The target was a bacterial fibronectin type III domain-containing protein, possibly a single domain of it.

Target sequence: MTRLNLITLAAMANAPAPPKGVTIEGAVTPNTTLKWQAQSGAAAYRVWWRSTTAPQWQHSRWVAADAMPANQLTLSNIVIDDWFFGVSAVSADGYESPVVFPGDPGSF

Starting nanobody, numbered sequentially along the chain: QVQLVESGGALVQPGGSLRLSCAASGFTVRDNNMRWYRQAPGKEREWVAGMAKGDGRTSYEDSVKGRFTISRDDARNTVYLQMNSLKPEDTAVYYCNVSYGSDYWGQGTQVTVSS

Predicted structure:
């Protein structure tokens, strides 16, 4: 119990902070684009999505921190109205932040 | 009960024009993202145009940009697709779509452009 809690606490302390400025757009297309601010300590990000009727995340995709275009991902044929989305940051050592839901839709 | 009813499909010569209508009931068109799709024989259904809720921002698939215009009439709760400079490759069944808790589609309206 105590050892497991200390290991869990150390893993959380080593994860990057959760991504900030997470936004989403797709109102006019059959696609969804997520954008976020670069996060210090992130080697990669995970973009998550699930059906609005699903209780848990169903799908994810990795985005390298140095990928172009920077800090964004477009999901083809994933209609924004049908899904919930989130983004997490991952350190080079594999420690993963909590998943952050998008704030305001549609700002570039 | 959400319902979408497309109309205005016809046989038309290349270079001609058509205006498709999508009459909506059971929800308010202005408050929802509205999309047009089309399906040609033997092909998968493809997105054609979309209009965002509220401000009415639009977007178009590349092959129809400059030729097709999506619009809406909030008072009639209806979405339109104005199709100009029609080509044989525009031949398809055209569907109106809304996601309102679930995906809803109309029955479709046939557009045929004969060469």
């Amino acid at each position: 119990m105590t050892r497991l809690n200390l290991i869990t606490l150390a893993a959380m302390a080593n994860a990057p902070a959760p991504p900030k400025g997470v936004t989403i757009e797709g109102a006019v297309t059959p696609n969804t684009t997520l954008k976020w601010q670069a996060q210090s300590g992130a080697a990669a990000y995970r973009v998550w999505w699930r059906s609005t009727t699903a209780p848990q995340w169903q799908h994810s995709r990795w985005v390298a921190a140095d990928a172009m275009p920077a800090n964004q991902l477009t999901l083809s044929n994933i209609v924004i109205d049908d899904w919930f989305f989130g983004v997490s940051a991952v350190s080079a050592d594999g420690y993963e932040s909590p998943v952050v839901f998008p704030g305001d839709p549609g700002s570039f | 009960q959400v319902q979408l009813v497309e109309s205005g499909g016809a046989l038309v010569q290349p270079g001609g024009s058509l205006r498709l209508s999508c009459a909506a009931s059971g929800f308010t068109v202005r408050d929802n993202n509205m999309r047009w799709y089309r399906q040609a024989p033997g092909k998968e259904r493809e997105w054609v145009a979309g209009m965002a809720k509220g401000d009415g921002r639009t977007s178009y698939e590349d092959s129809v940009k400059g030729r097709f215009t999506i619009s809406r009439d909030d008072a009639r709760n209806t979405v339109y697709l104005q199709m100009n400079s029609l080509k044989p490759e525009d031949t398809a069944v055209y569907y109106c779509n809304v996601s309102y808790g679930s995906d809803y589609w109309g029955q479709g309206t046939q557009v045929t452009v004969s060469s």

All structures and binding outcomes here are computed predictions, with no laboratory measurement behind them.

## Candidate 1: N33→D

The starting nanobody served as the first reference, the best design so far against which a candidate was judged. Its N33, in CDR1, packed against target A27 and D81 and hydrogen-bonded to D81. With N33→D, predicted binding moved downward.

The candidate could not be placed reliably on the target. Aspartate keeps the shape of asparagine but trades a hydrogen-bond donor for a negative charge, which D81 probably repelled.

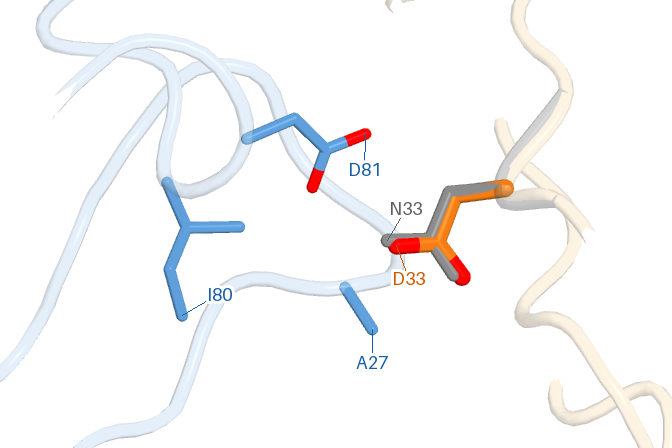
N33→D laid onto the reference pose near target A27, I80 and D81, with the old side chain gray, the new one orange and target residues blue. Dashes in these pictures mark polar contacts in a single prediction; a bond that most other predictions lack is treated as absent in the text.

## Candidate 2: N33→W

N33→W put a large aromatic ring in place of the same amide beside target A27 and D81. The result was likely a poorer binder than the reference.

No dependable pose emerged. Tryptophan may have been too bulky to reproduce the bond to D81. Together, the two substitutions suggested that this site suits a compact, neutral donor.

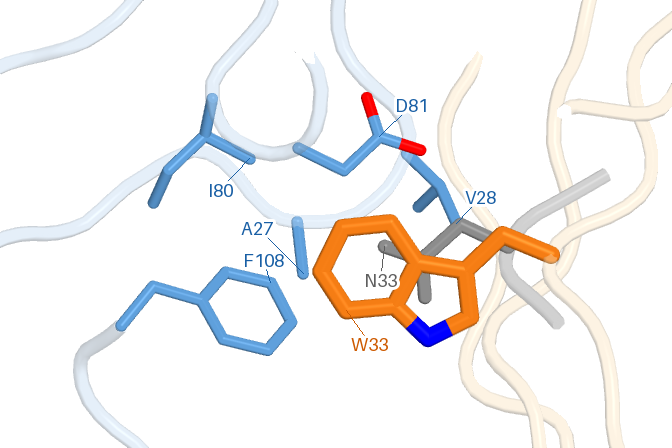
N33→W with target A27, V28, I80, D81 and F108.

## Candidate 3: G50→E

Binder G50, in CDR2, only grazed target V28. For the variant G50→E, computed affinity decreased relative to the reference.

The binding geometry was uncertain. A glycine with little contact can still matter by leaving room, and glutamate probably forced both bulk and charge against the hydrophobic V28.

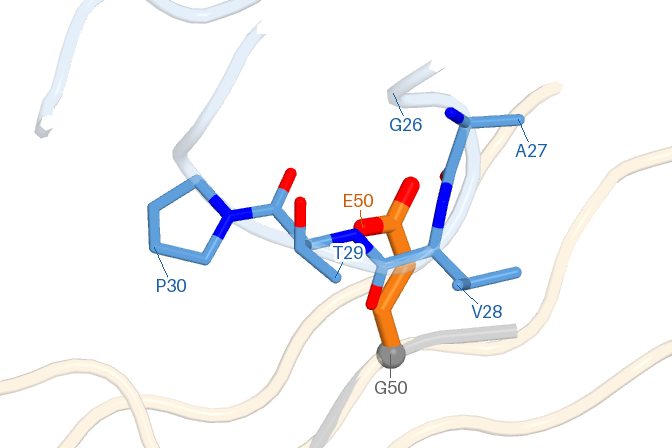
G50→E laid onto the reference pose beside target G26, A27, V28, T29 and P30.

## Candidate 4: S99→E

In CDR3, binder S99 rested against target D81 and hydrogen-bonded to D82. Carrying S99→E, the nanobody was predicted to be impaired in binding.

The model settled on no reliable arrangement. Glutamate brought a longer, acidic side chain toward neighboring aspartates, so either size or repulsion could have been responsible.

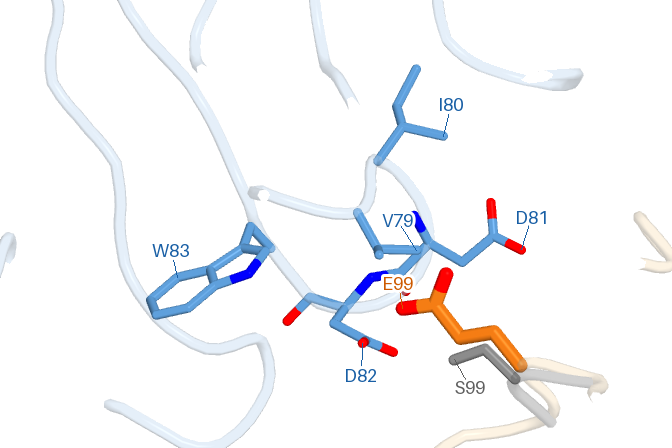
S99→E laid onto the reference pose near target V79, I80, D81, D82 and W83.

## Candidate 5: S99→N

S99→N replaced the hydroxyl that bonded to target D82 with a neutral amide. The predicted direction of binding was downward.

Again the pose was unresolved. Asparagine can donate hydrogen bonds and carries no charge, so repulsion could not be the whole story at this position. The size or short reach of serine seemed to matter.

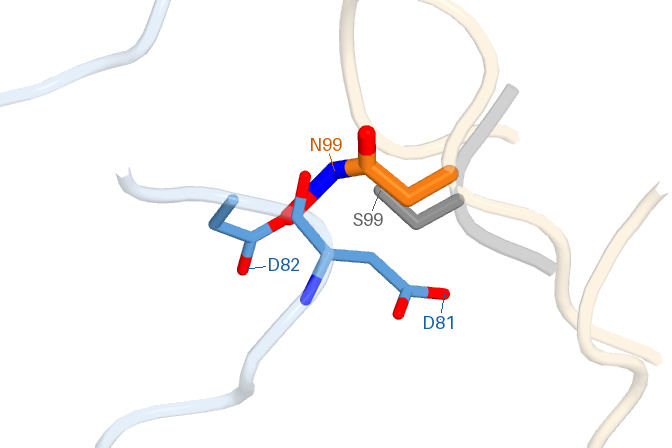
S99→N with target D81 and D82.

## Candidate 6: S99→R

S99→R exchanged the serine beside target D81 and D82 for a long, positively charged residue. This candidate was expected to bind less well than the reference.

It yielded no trustworthy complex. Opposite charges help only when the geometry lets them meet at little cost, and arginine was plausibly too large for the space that serine occupied.

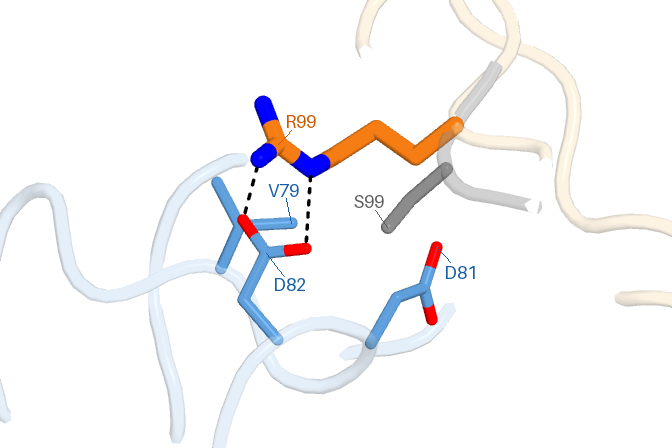
S99→R with target V79, D81 and D82.

## Candidate 7: R35→K

Binder R35, in CDR1, hydrogen-bonded to the backbone of target G26, A27 and T29 and formed a salt bridge with D81. For R35→K, modelled affinity fell below that of the reference.

The candidate had no well-defined pose, although the positive charge was preserved. The flat guanidinium group of arginine donates hydrogen bonds in several directions at once. The amine of lysine probably could not hold the loop backbone and D81 together in that way.

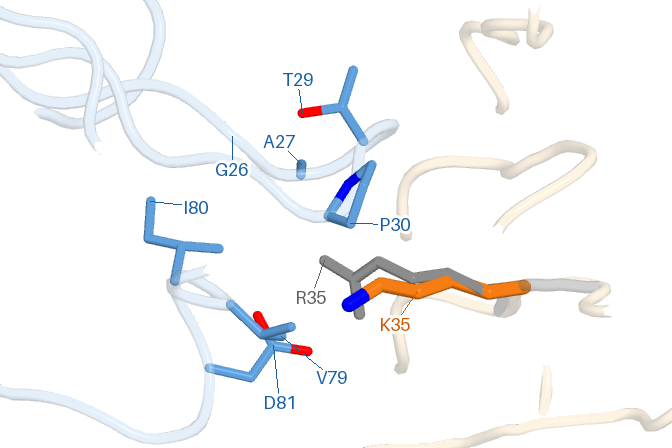
R35→K laid onto the reference pose among target G26, A27, T29, P30, V79, I80 and D81.

## Candidate 8: S59→G

Binder S59, in CDR2, lay against target V28. Carrying S59→G, the nanobody was greatly improved in predicted binding, and it became the reference.

G59 made only slight contact with V28, but the binder's framework residue W47 gained a hydrogen bond to the V28 backbone. Removing the serine side chain probably let the target loop settle closer to W47. Giving up one contact had apparently made room for a more useful one.

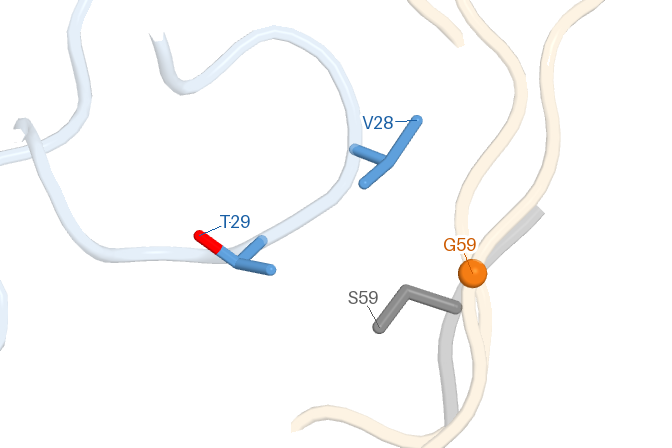
S59→G with target V28 and T29.

## Candidate 9: A52→S

A52→S added a hydroxyl to a CDR2 residue that lightly brushed target A27 and V28. Predicted binding showed essentially no shift, and the mutation was not kept.

S52 brushed the same residues and formed no new hydrogen bond. The position appeared to tolerate either small side chain, with the hydroxyl finding no partner on the target.

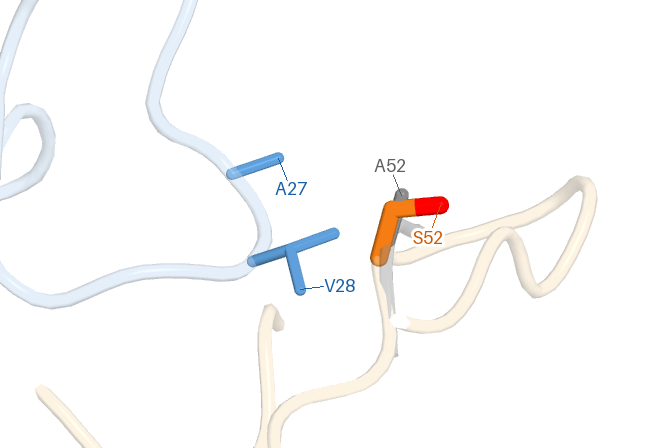
A52→S with target A27 and V28.

## Candidate 10: S99→K

In the reference containing G59, binder S99 still packed against target D81 and bonded to D82. S99→K gave what was likely a weaker binder in the prediction.

K99 lay against V79, D81 and D82 and formed a salt bridge with D82. An unfavorable approach between binder D103 and target D82 also disappeared. These changes looked helpful, so the contacts did not explain the result. The cost of fitting and immobilizing a long side chain may have outweighed them.

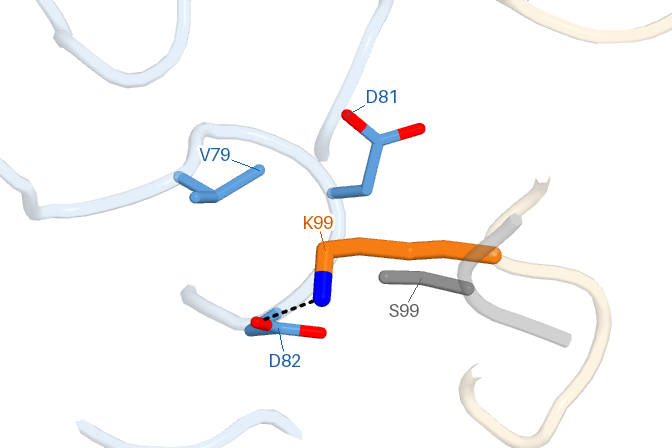
S99→K with target V79, D81 and D82.

## Candidate 11: R35→I

R35→I put a branched hydrocarbon in place of the arginine that linked target D81 to the backbone of G26, A27 and T29. Computed affinity dropped sharply relative to the reference.

No convincing pose remained. An isoleucine side chain can supply neither hydrogen bonds nor a salt bridge. Taken with the lysine result, this suggested that the site needed the shape and donors of arginine as well as its charge.

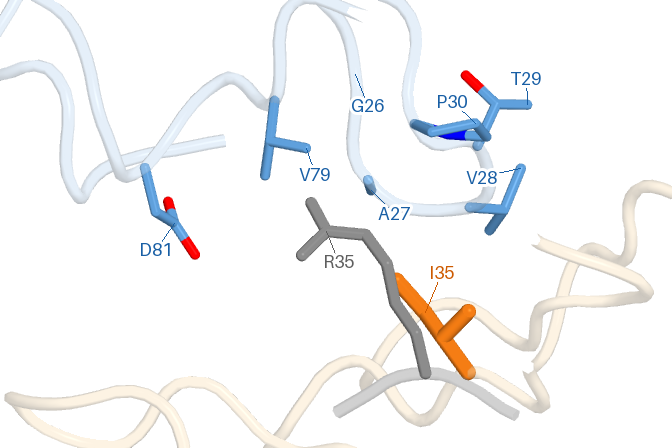
R35→I with target G26, A27, V28, T29, P30, V79 and D81.

## Candidate 12: Y100→D

Binder Y100, in CDR3, had no persistent contact with the target. Carrying Y100→D, the nanobody was predicted to bind far better, and it became the reference, now holding S59→G/Y100→D.

D100 itself barely reached target D81 and D82. The backbone of binder G101, however, gained hydrogen bonds to the D81 backbone and to D82, while S99 lost its packing on D81 and its bond to D82. Charge alone would have argued against adding an acid here. The likelier explanation was that the mutation reshaped CDR3 and presented its backbone to the target.

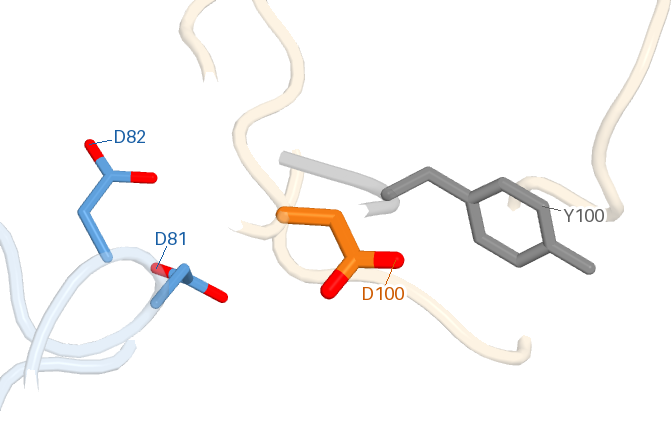
Y100→D with target D81 and D82.

## Candidate 13: G101→F

G101→F added a bulky side chain to the binder residue whose backbone now bonded to target D81 and D82. The predicted direction of binding was steeply downward.

F101 held no lasting contact with the target, and those backbone bonds were gone. Binder D103 no longer approached D82, but this did not compensate. Glycine permits close approach and backbone angles that other residues resist, and the loop probably depended on one or both.

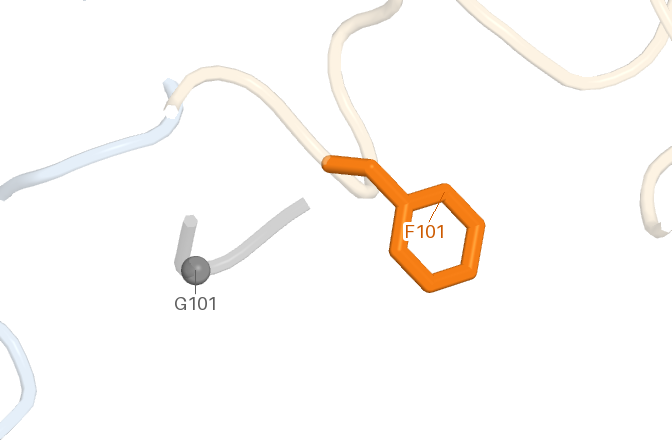
G101→F, with the reference binder laid onto the candidate's pose.

## Candidate 14: S99→R

S99→R was tried again in the new setting, where binder S99 only skimmed target V79, D81 and D82. The candidate was modelled as a much poorer binder than the reference.

R99 packed against V79 and D81 and made a salt bridge with D82, and binder D103 was no longer near D82. Yet G101 lost its backbone bonds to D81 and D82. The long side chain seemed to have displaced the loop, consistent with every larger residue tried at position 99 ranking below serine.

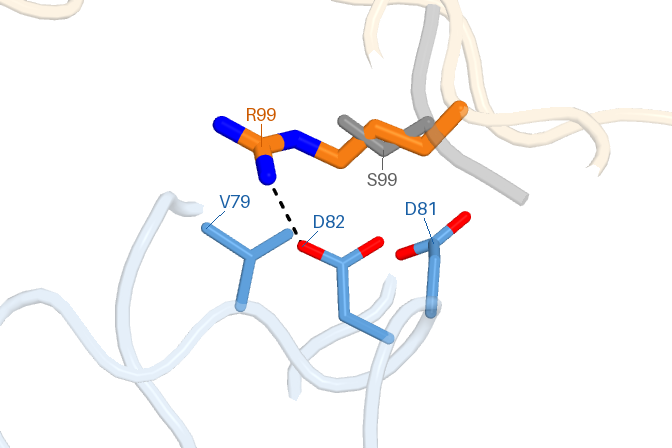
S99→R in the G59/D100 background, with target V79, D81 and D82.

## Candidate 15: D103→P

Binder D103, in CDR3, placed its negative charge close to that of target D82. For D103→P, predicted affinity increased, and the mutation was carried forward into a new reference.

P103 touched D82 only lightly. Binder S99 regained its hydrogen bond to D82, and the backbone of D100 formed another. Proline removed the repulsion and may also have stiffened the loop in a useful shape, though this candidate could not separate the two effects.

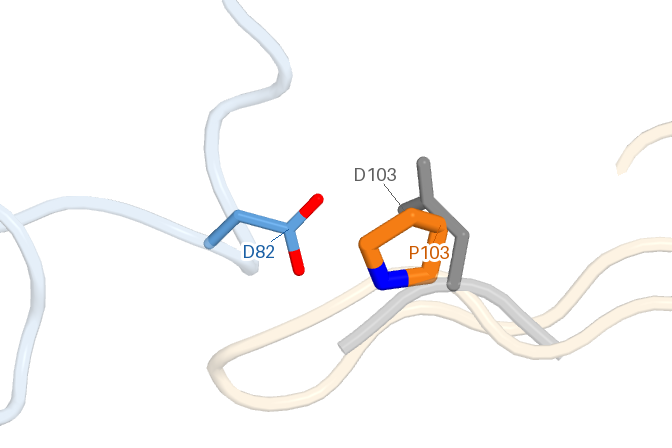
D103→P with target D82.

## Candidate 16: S102→T

Binder S102 hydrogen-bonded to target D82 through its backbone. Carrying S102→T, the nanobody was about unchanged in predicted binding, so the reference was retained.

T102 made the same bond. Because the interaction used the main chain, the extra methyl group probably had little to add or disturb.

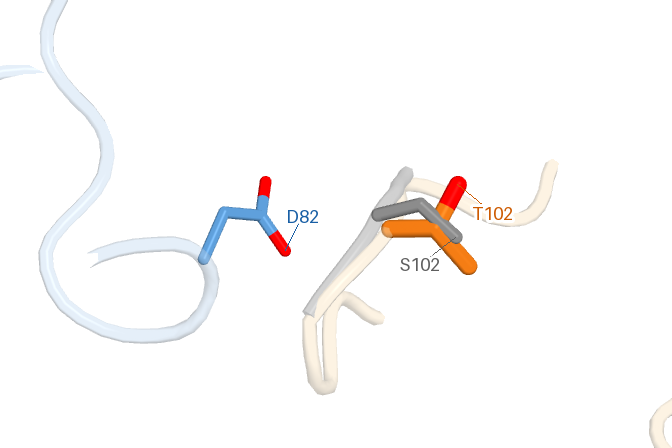
S102→T with target D82.

## The resulting design

The best design overall was candidate 15, carrying S59→G/Y100→D/D103→P. It had a confidently modelled interface and was predicted to bind far better than the starting nanobody.

Final sequence: QVQLVESGGALVQPGGSLRLSCAASGFTVRDNNMRWYRQAPGKEREWVAGMAKGDGRTGYEDSVKGRFTISRDDARNTVYLQMNSLKPEDTAVYYCNVSDGSPYWGQGTQVTVSS

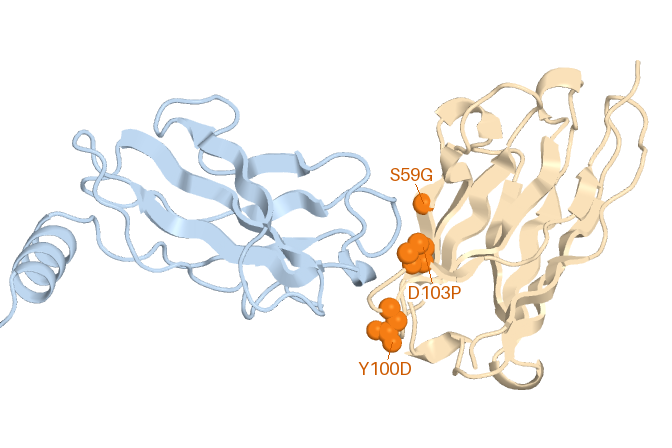
The whole final complex, with the target pale blue, the binder pale orange and the side chains that differ from the start shown as orange spheres.

The predictions favored a binder that engaged both the target's G26–P30 loop and its helical acidic pair, D81 and D82. Binder R35 joined these regions, bonding to the loop backbone and pairing with D81, and neither lysine nor isoleucine could replace it. The compact, neutral N33 packed on A27 and bonded to D81. W47 lay against V28, T29 and P30, and R57 paired with target E25, although neither binder position was varied.

Around target V28, the models preferred open space, with glycine at binder positions 50 and 59 and either alanine or serine at 52. At D81 and D82, they favored a small serine at 99 and backbone hydrogen bonds from residues 100 to 102, supported by aspartate at 100, glycine at 101 and proline at 103. Position 102 accepted serine or threonine.

The changes to avoid were added bulk at 33, 50, 99 or 101 and acidic side chains at 33, 50, 99 or 103. Even beside this acidic patch, the predictions favored a close backbone fit over a new salt bridge from position 99.